Biochemist: How does a small helical binder grip a surface of strands and loops where greasy side chains lie among lysines and polar backbone groups? That is the problem posed by this YmaF family protein from Eubacteriales.

The target is: MYTKPYDCRKQKHVHEITGSTKIFNECDDCHNHRFCTVSGEAIYTNDKRDHFHEVKFHTDFSDEHFHEFCGKTSGAINVGNGKHVHFLKDFTEEEDGHKHEFQVATVIESPIDFKKH

The starting 70-residue minibinder is: SNPDEPVDARAVHRRLLAENADLSEEDRAILRNFFREFLKFAGSSDGIVTRMQADMFARTYMEIAASLRG

Computed backbone of the complex, before any changes:
Amino acid sequence: MYTKPYDCRKQKHVHEITGSTKIFNECDDCHNHRFCTVSGEAIYTNDKRDHFHEVKFHTDFSDEHFHEFCGKTSGAINVGNGKHVHFLKDFTEEEDGHKHEFQVATVIESPIDFKKH
Amino acid sequence: SNPDEPVDARAVHRRLLAENADLSEEDRAILRNFFREFLKFAGSSDGIVTRMQADMFARTYMEIAASLRG
Repeated sequence: MYTKPYDCRKQKHVHEITGSTKIFNECDDCHNHRFCTVSGEAIYTNDKRDHFHEVKFHTDFSDEHFHEFCGKTSGAINVGNGKHVHFLKDFTEEEDGHKHEFQVATVIESPIDFKKH
Repeated sequence: SNPDEPVDARAVHRRLLAENADLSEEDRAILRNFFREFLKFAGSSDGIVTRMQADMFARTYMEIAASLRG
């Protein structure tokens, strides 16, 4: 394989994501789920003015099941000092005949990109 | 507590902003903008959100405030 010199300035940032789903409550089945994950690296829009991240997780195992999720964040929300966060609002994949809505904001990006984005 | 319980996010924001009165007006404007973005994201015109949304907002708000202090 062809190897290139490392260039630390090309590492893209990621975000940690922790959250809970809304409660599912039908009959005697009342529960929610928790998740903790790390996003994919930044994916820039074609004009490079904004970016988003792919997100994939499994929830905790609760009420004898878990849910999966695969999707993407909002664009970046500037929070000062060249730092940003993202929002994500979606539903888990269906399992056990239902799904859960969840809403989360990412933590601030890490590791910090050496180039502004 | 019930994550679907309705909460007045404007009251939560006022309390959190008052707790950060030591920050500069520039930094507090950043926190106000984050609140506006949060309400837009939540789809709330009246400031009422769920407990889950309010807790997410507050947690992230506190992280941002800490980041602004360095």

Structural biologist: It has to cover nonpolar surface while leaving polar groups with either water or a partner. All the structures and binding effects I describe are computed predictions, not laboratory measurements.

Biochemist: What does Asp4Trp do, in the binder's opening loop?

Structural biologist: The modelled interface deteriorates. Aspartate only grazes target Lys22, whereas tryptophan rests against target Ile23. That added contact may not repay the loss of a negative charge near the lysine.

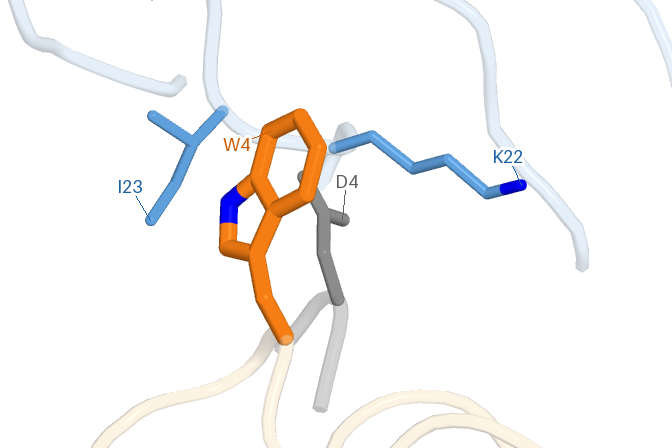
Asp4Trp is shown with target Lys22 and Ile23, with the old side chain gray, the new one orange and target residues blue. Only one of the repeated predictions is pictured each time, with dashes for its possible hydrogen bonds; some don't hold up in repeat predictions, and the text doesn't count them.

Biochemist: And Phe41Tyr, in the second helix?

Structural biologist: Predicted affinity is essentially unchanged. Phenylalanine lies against target Phe87, Leu88 and Lys89; tyrosine keeps Phe87 and reaches Ser74, while the backbone of binder Ala42 gains a hydrogen bond to Lys89. Either ring seems acceptable, and the starting design remains our baseline.

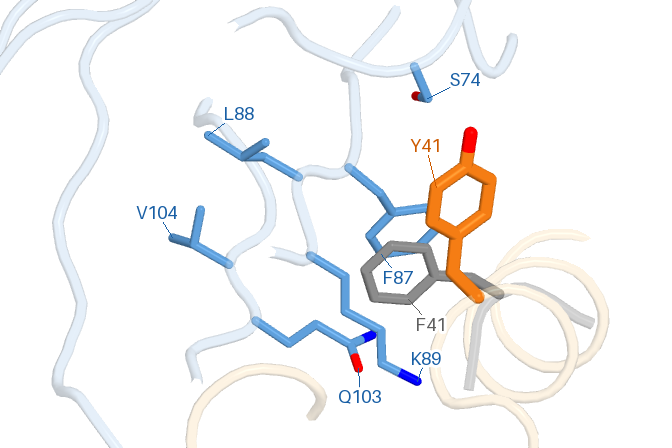
Phe41Tyr appears among target Ser74, Phe87, Leu88 and Lys89.

Biochemist: Suppose Glu37Phe in that helix comes with Arg59Thr in the third.

Structural biologist: That candidate is expected to reduce affinity. Phenylalanine touches target Ile77, as glutamate already does. Threonine lacks arginine's hydrogen bond to the backbone of target Thr18, and binder Met56 leaves target Phe87. Lost reach at position 59 is a plausible cause, though the replacements aren't separated.

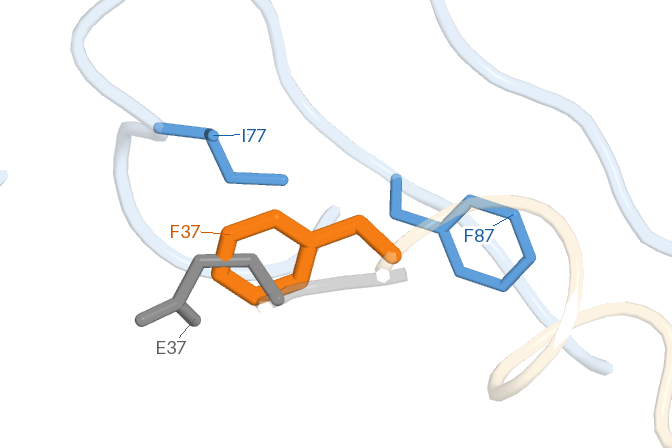
Glu37Phe is drawn beside target Ile77 and Phe87.

Biochemist: What about Asp4Tyr together with Phe41Tyr?

Structural biologist: The modelled interface deteriorates with this pair. Tyr4 contacts target Lys22 and Ile23, and the tyrosines at 4 and 41 hydrogen-bond to the target backbone at Ile23 and Lys89, respectively. Those gains don't explain the result. Since Phe41Tyr alone is neutral, suspicion falls on replacing Asp4.

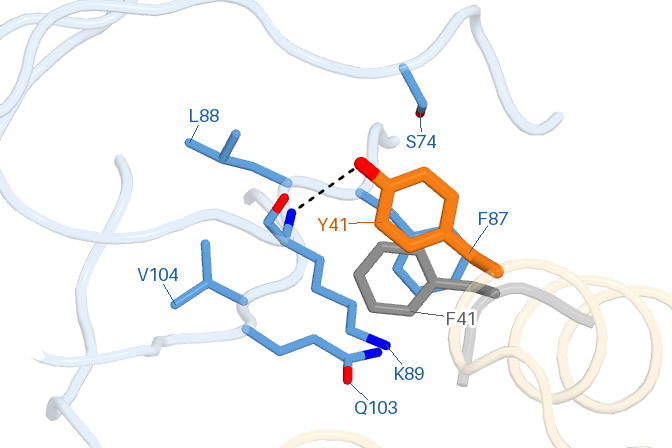
Phe41Tyr is seen with target Ser74, Phe87, Leu88 and Lys89.

Biochemist: How does Ile30Val fare, in the second helix?

Structural biologist: The modelled interface holds about level. Valine, a carbon smaller, still meets target Val79 and adds Gly80, although binder Met56 loses target Phe87. A smaller branched side chain appears tolerable, but it isn't carried forward.

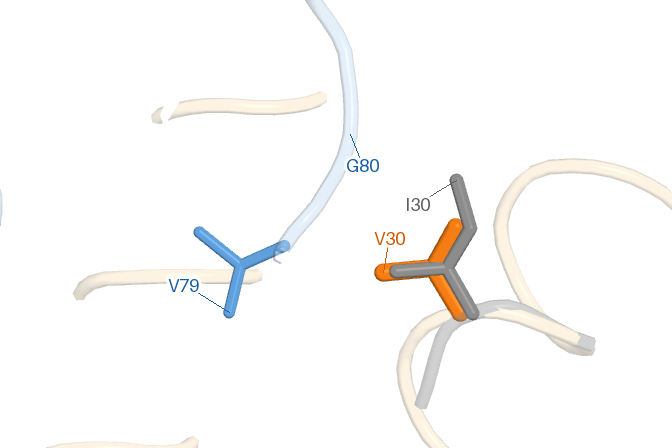
Ile30Val is shown near target Val79 and Gly80.

Biochemist: And shortening side chains on both the second and third helices, with Glu37Asp and Ile64Val?

Structural biologist: Reduced affinity is expected. Position 37 still touches target Ile77, and position 64 target Val79. Binder Thr60 gains target Val85, while binder Met56 loses target Phe87. The shorter residues may fit less snugly, but the contacts offer no clear explanation.

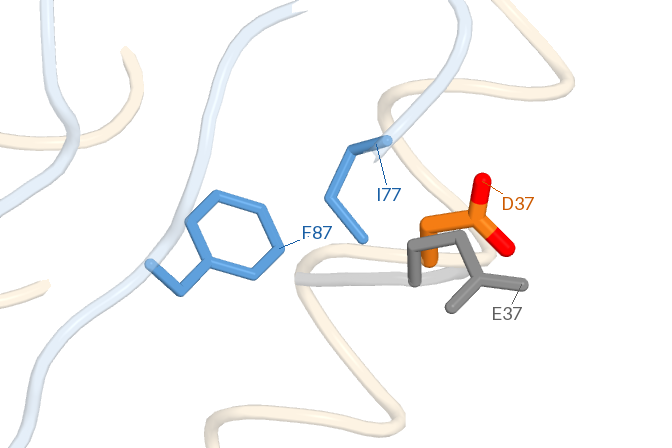
Glu37Asp appears with target Ile77 and Phe87.

Biochemist: What happens with Pro3Leu in the loop and Leu68Ser near the end of the third helix?

Structural biologist: Together they make the modelled interface deteriorate. Leucine sits against target Ile23 just as proline does. Binder Leu68 brushes target Val79, Gly80 and Asn81, whereas serine brushes only Asn81. Losing either proline's rigidity or the helix's nonpolar bulk could matter.

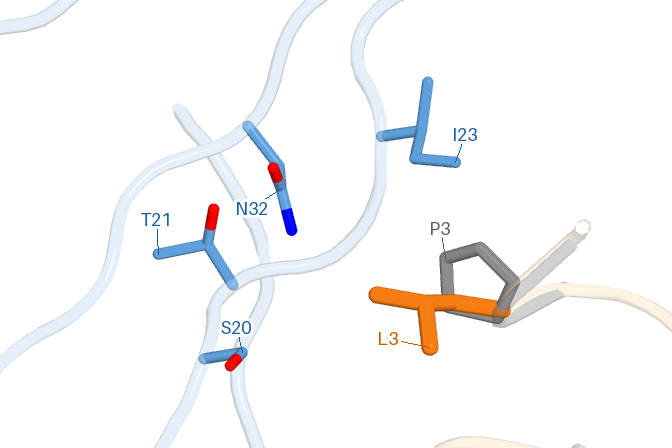
Pro3Leu is drawn with target Ser20, Thr21, Ile23 and Asn32.

Biochemist: Take Ala42Val in the second helix with Ser67Glu in the third.

Structural biologist: The modelled interface improves greatly, and both replacements enter the baseline. Valine gives up alanine's faint contact with target Lys89. Glutamate trades serine's hydrogen bond to target Lys83 for packing against Ile108, presumably through its methylene groups. The binder also shifts: its Glu26 now hydrogen-bonds to target Asn81 and its Ile30 reaches target Lys83, while its Met56 leaves target Phe87 and Ala105. The new seating may be the benefit, but neither replacement can take sole credit.

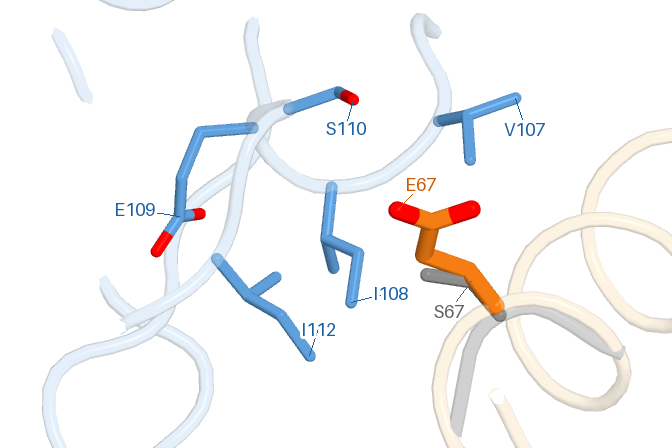
Ser67Glu is shown near target Val107, Ile108 and Glu109, with the old binder superimposed on the new pose.

Biochemist: From that baseline, what do Asn33Ile and Phe41Leu do in the second helix?

Structural biologist: They are expected to reduce affinity sharply. Isoleucine still touches target Val79 but cannot make asparagine's hydrogen bond to its backbone. Leucine keeps target Phe87 while losing the ring's contacts with Lys89 and Gln103. Either loss could contribute.

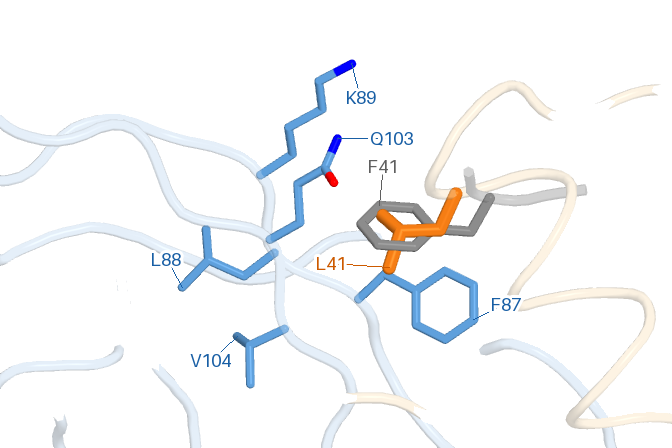
Phe41Leu appears among target Phe87, Lys89 and Gln103.

Biochemist: What about Ile30Ala alone?

Structural biologist: There is a large deterioration in the modelled interface. Isoleucine spans target Val79 and Lys83; alanine reaches only Val79. Binder Glu26 and Asn33 also lose their hydrogen bonds to target Asn81 and Val79, though other contacts form. Given valine's tolerance in the earlier pose, this position seems to need some branched nonpolar bulk.

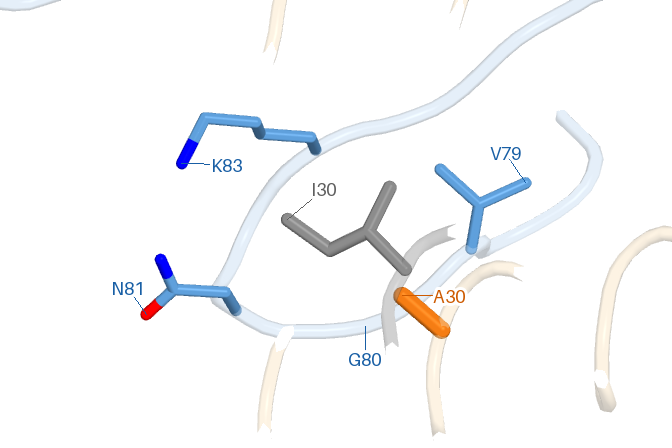
Ile30Ala is seen beside target Val79, Gly80, Asn81 and Lys83.

Biochemist: And Met52Gln, in the third helix?

Structural biologist: This replacement is expected to reduce affinity. Glutamine keeps methionine's contact with target Lys22 and adds a hydrogen bond to the backbone of target Thr21, while binder Leu68 loses target Lys83. Perhaps the bond doesn't repay the cost of stripping water from an amide.

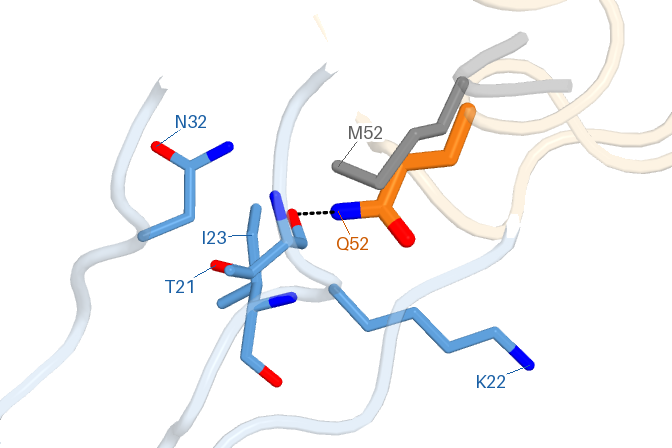
Met52Gln is drawn with target Thr21, Lys22 and Ile23.

Biochemist: Back in the loop, how does Pro3Asp do?

Structural biologist: It is expected to enhance affinity, and it joins the baseline. Proline touches only target Ile23; Asp3 also contacts target Lys22 and hydrogen-bonds to the Ile23 backbone. Binder Asp4 now forms a salt bridge with that lysine, and binder Arg59 no longer sits close to the like charge of target Arg34. A more flexible, more acidic loop probably suits this patch.

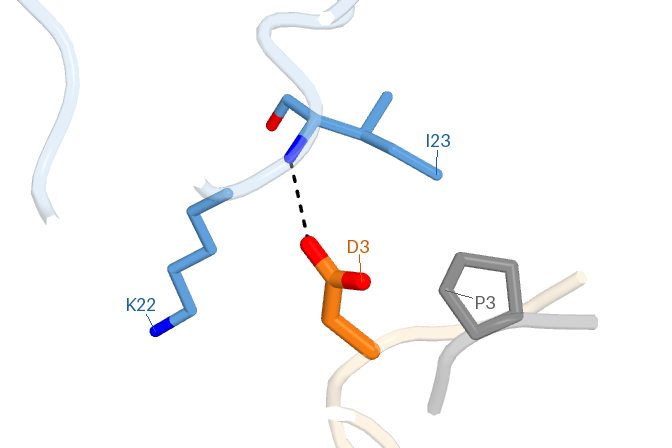
Pro3Asp is shown beside target Lys22 and Ile23.

Biochemist: What comes of Asp4Glu with Ile64Leu?

Structural biologist: The modelled interface deteriorates. Glutamate preserves the salt bridge to target Lys22. Leucine keeps target Ile108 but loses Val107, and binder Leu68 comes away from Ile108. That suggests side-chain shape matters at position 64, although the longer acid may share the blame.

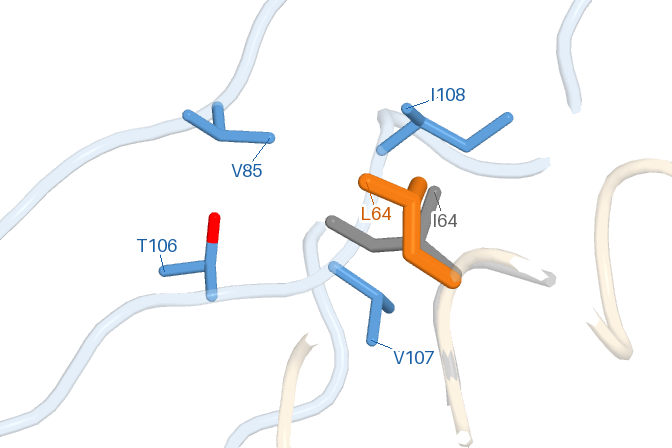
Ile64Leu appears with target Val85, Thr106, Val107 and Ile108.

Biochemist: And Thr60Ala, midway along the third helix?

Structural biologist: A large reduction in affinity is predicted. Both residues touch target Ala105, but only threonine has a hydroxyl to hydrogen-bond with its backbone. Binder Glu63 also loses its bond to target Thr18, so threonine may help hold the helix in register.

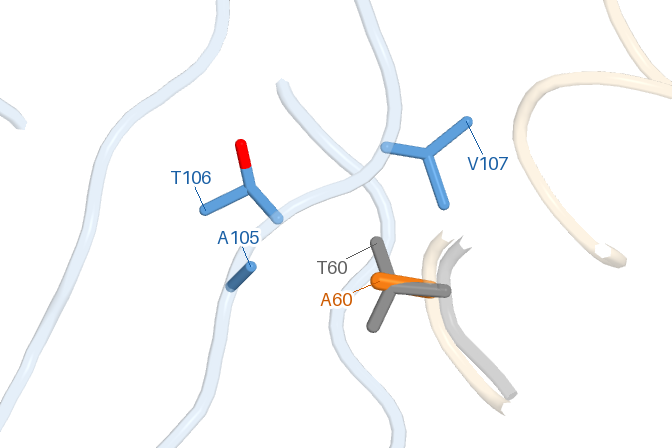
Thr60Ala is seen with target Ala105, Thr106 and Val107.

Biochemist: What does the neighboring replacement, Arg59Ala, do?

Structural biologist: The modelled interface deteriorates severely. Arginine lies along target Thr18 and Gly19, whereas alanine makes no lasting contact. The binder shifts, and its Glu26 and Asn33 lose their hydrogen bonds to target Asn81 and Val79. The long side chain seems to steady the whole arrangement.

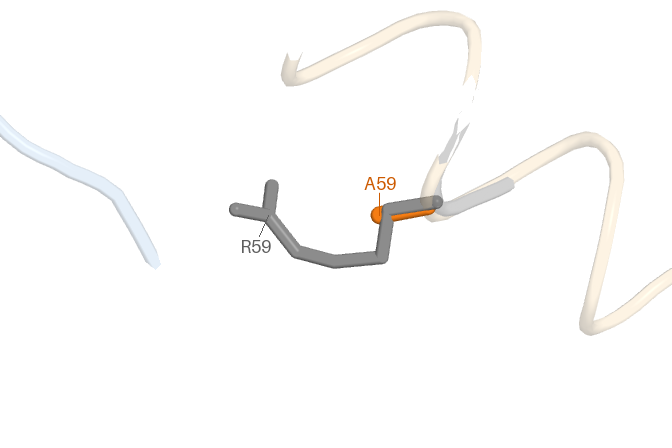
Arg59Ala is shown with the old binder superimposed on the new pose and no target residue near enough to draw.

Biochemist: And if Gln53Asp, in the same helix, accompanies Arg59Ala?

Structural biologist: That candidate is also expected to reduce affinity greatly. Aspartate retains glutamine's hydrogen bond to target Gln103, but Ala59 again reaches nothing steadily. The pose moves, and binder Asp3 loses target Lys22 and Ile23. Since Arg59Ala alone is so damaging, this says little about position 53.

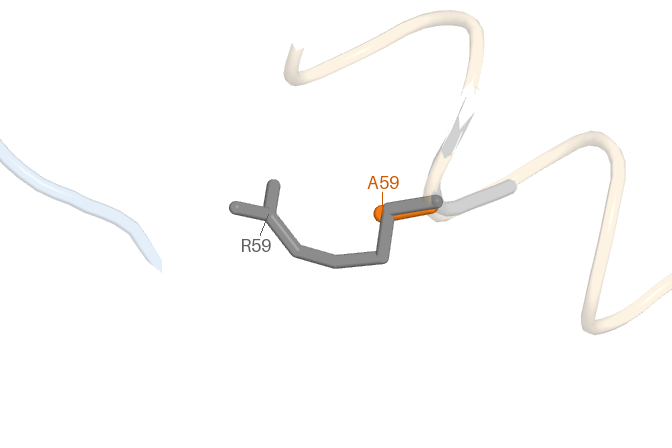
Arg59Ala in the paired candidate appears with the old binder overlaid on the new pose and no target residue within drawing range.

Biochemist: Which design comes out best overall?

Structural biologist: The one carrying Pro3Asp, Ala42Val and Ser67Glu, whose modelled interface is confidently predicted and greatly improved over the start.

Its sequence is: SNDDEPVDARAVHRRLLAENADLSEEDRAILRNFFREFLKFVGSSDGIVTRMQADMFARTYMEIAAELRG

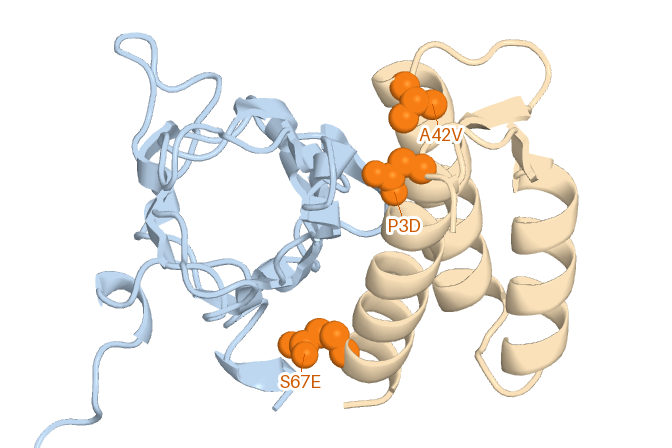
The whole final complex has the target in pale blue and the binder in pale orange, with Pro3Asp, Ala42Val and Ser67Glu as orange spheres.

Biochemist: So what does this target want from a binder?

Structural biologist: The predictions favor nonpolar packing supported by well-placed polar groups. In the binder's loop, that means aspartates at 3 and 4 facing target Lys22 and Ile23. In the second helix, they favor a branched nonpolar residue at 30 against target Val79 and an aromatic ring at 41 by target Phe87, with binder Glu26 and Asn33 supplying hydrogen bonds.

In the third helix, they favor methionine at 52, arginine's reach at 59, threonine's hydroxyl at 60, and probably isoleucine at 64 against target Val107 and Ile108. Binder Glu67 and Val42 are supported only as a pair. The predictions argue against alanine at 30, 59 or 60, against aromatic residues at 4, and against assuming that an extra hydrogen bond makes a better interface.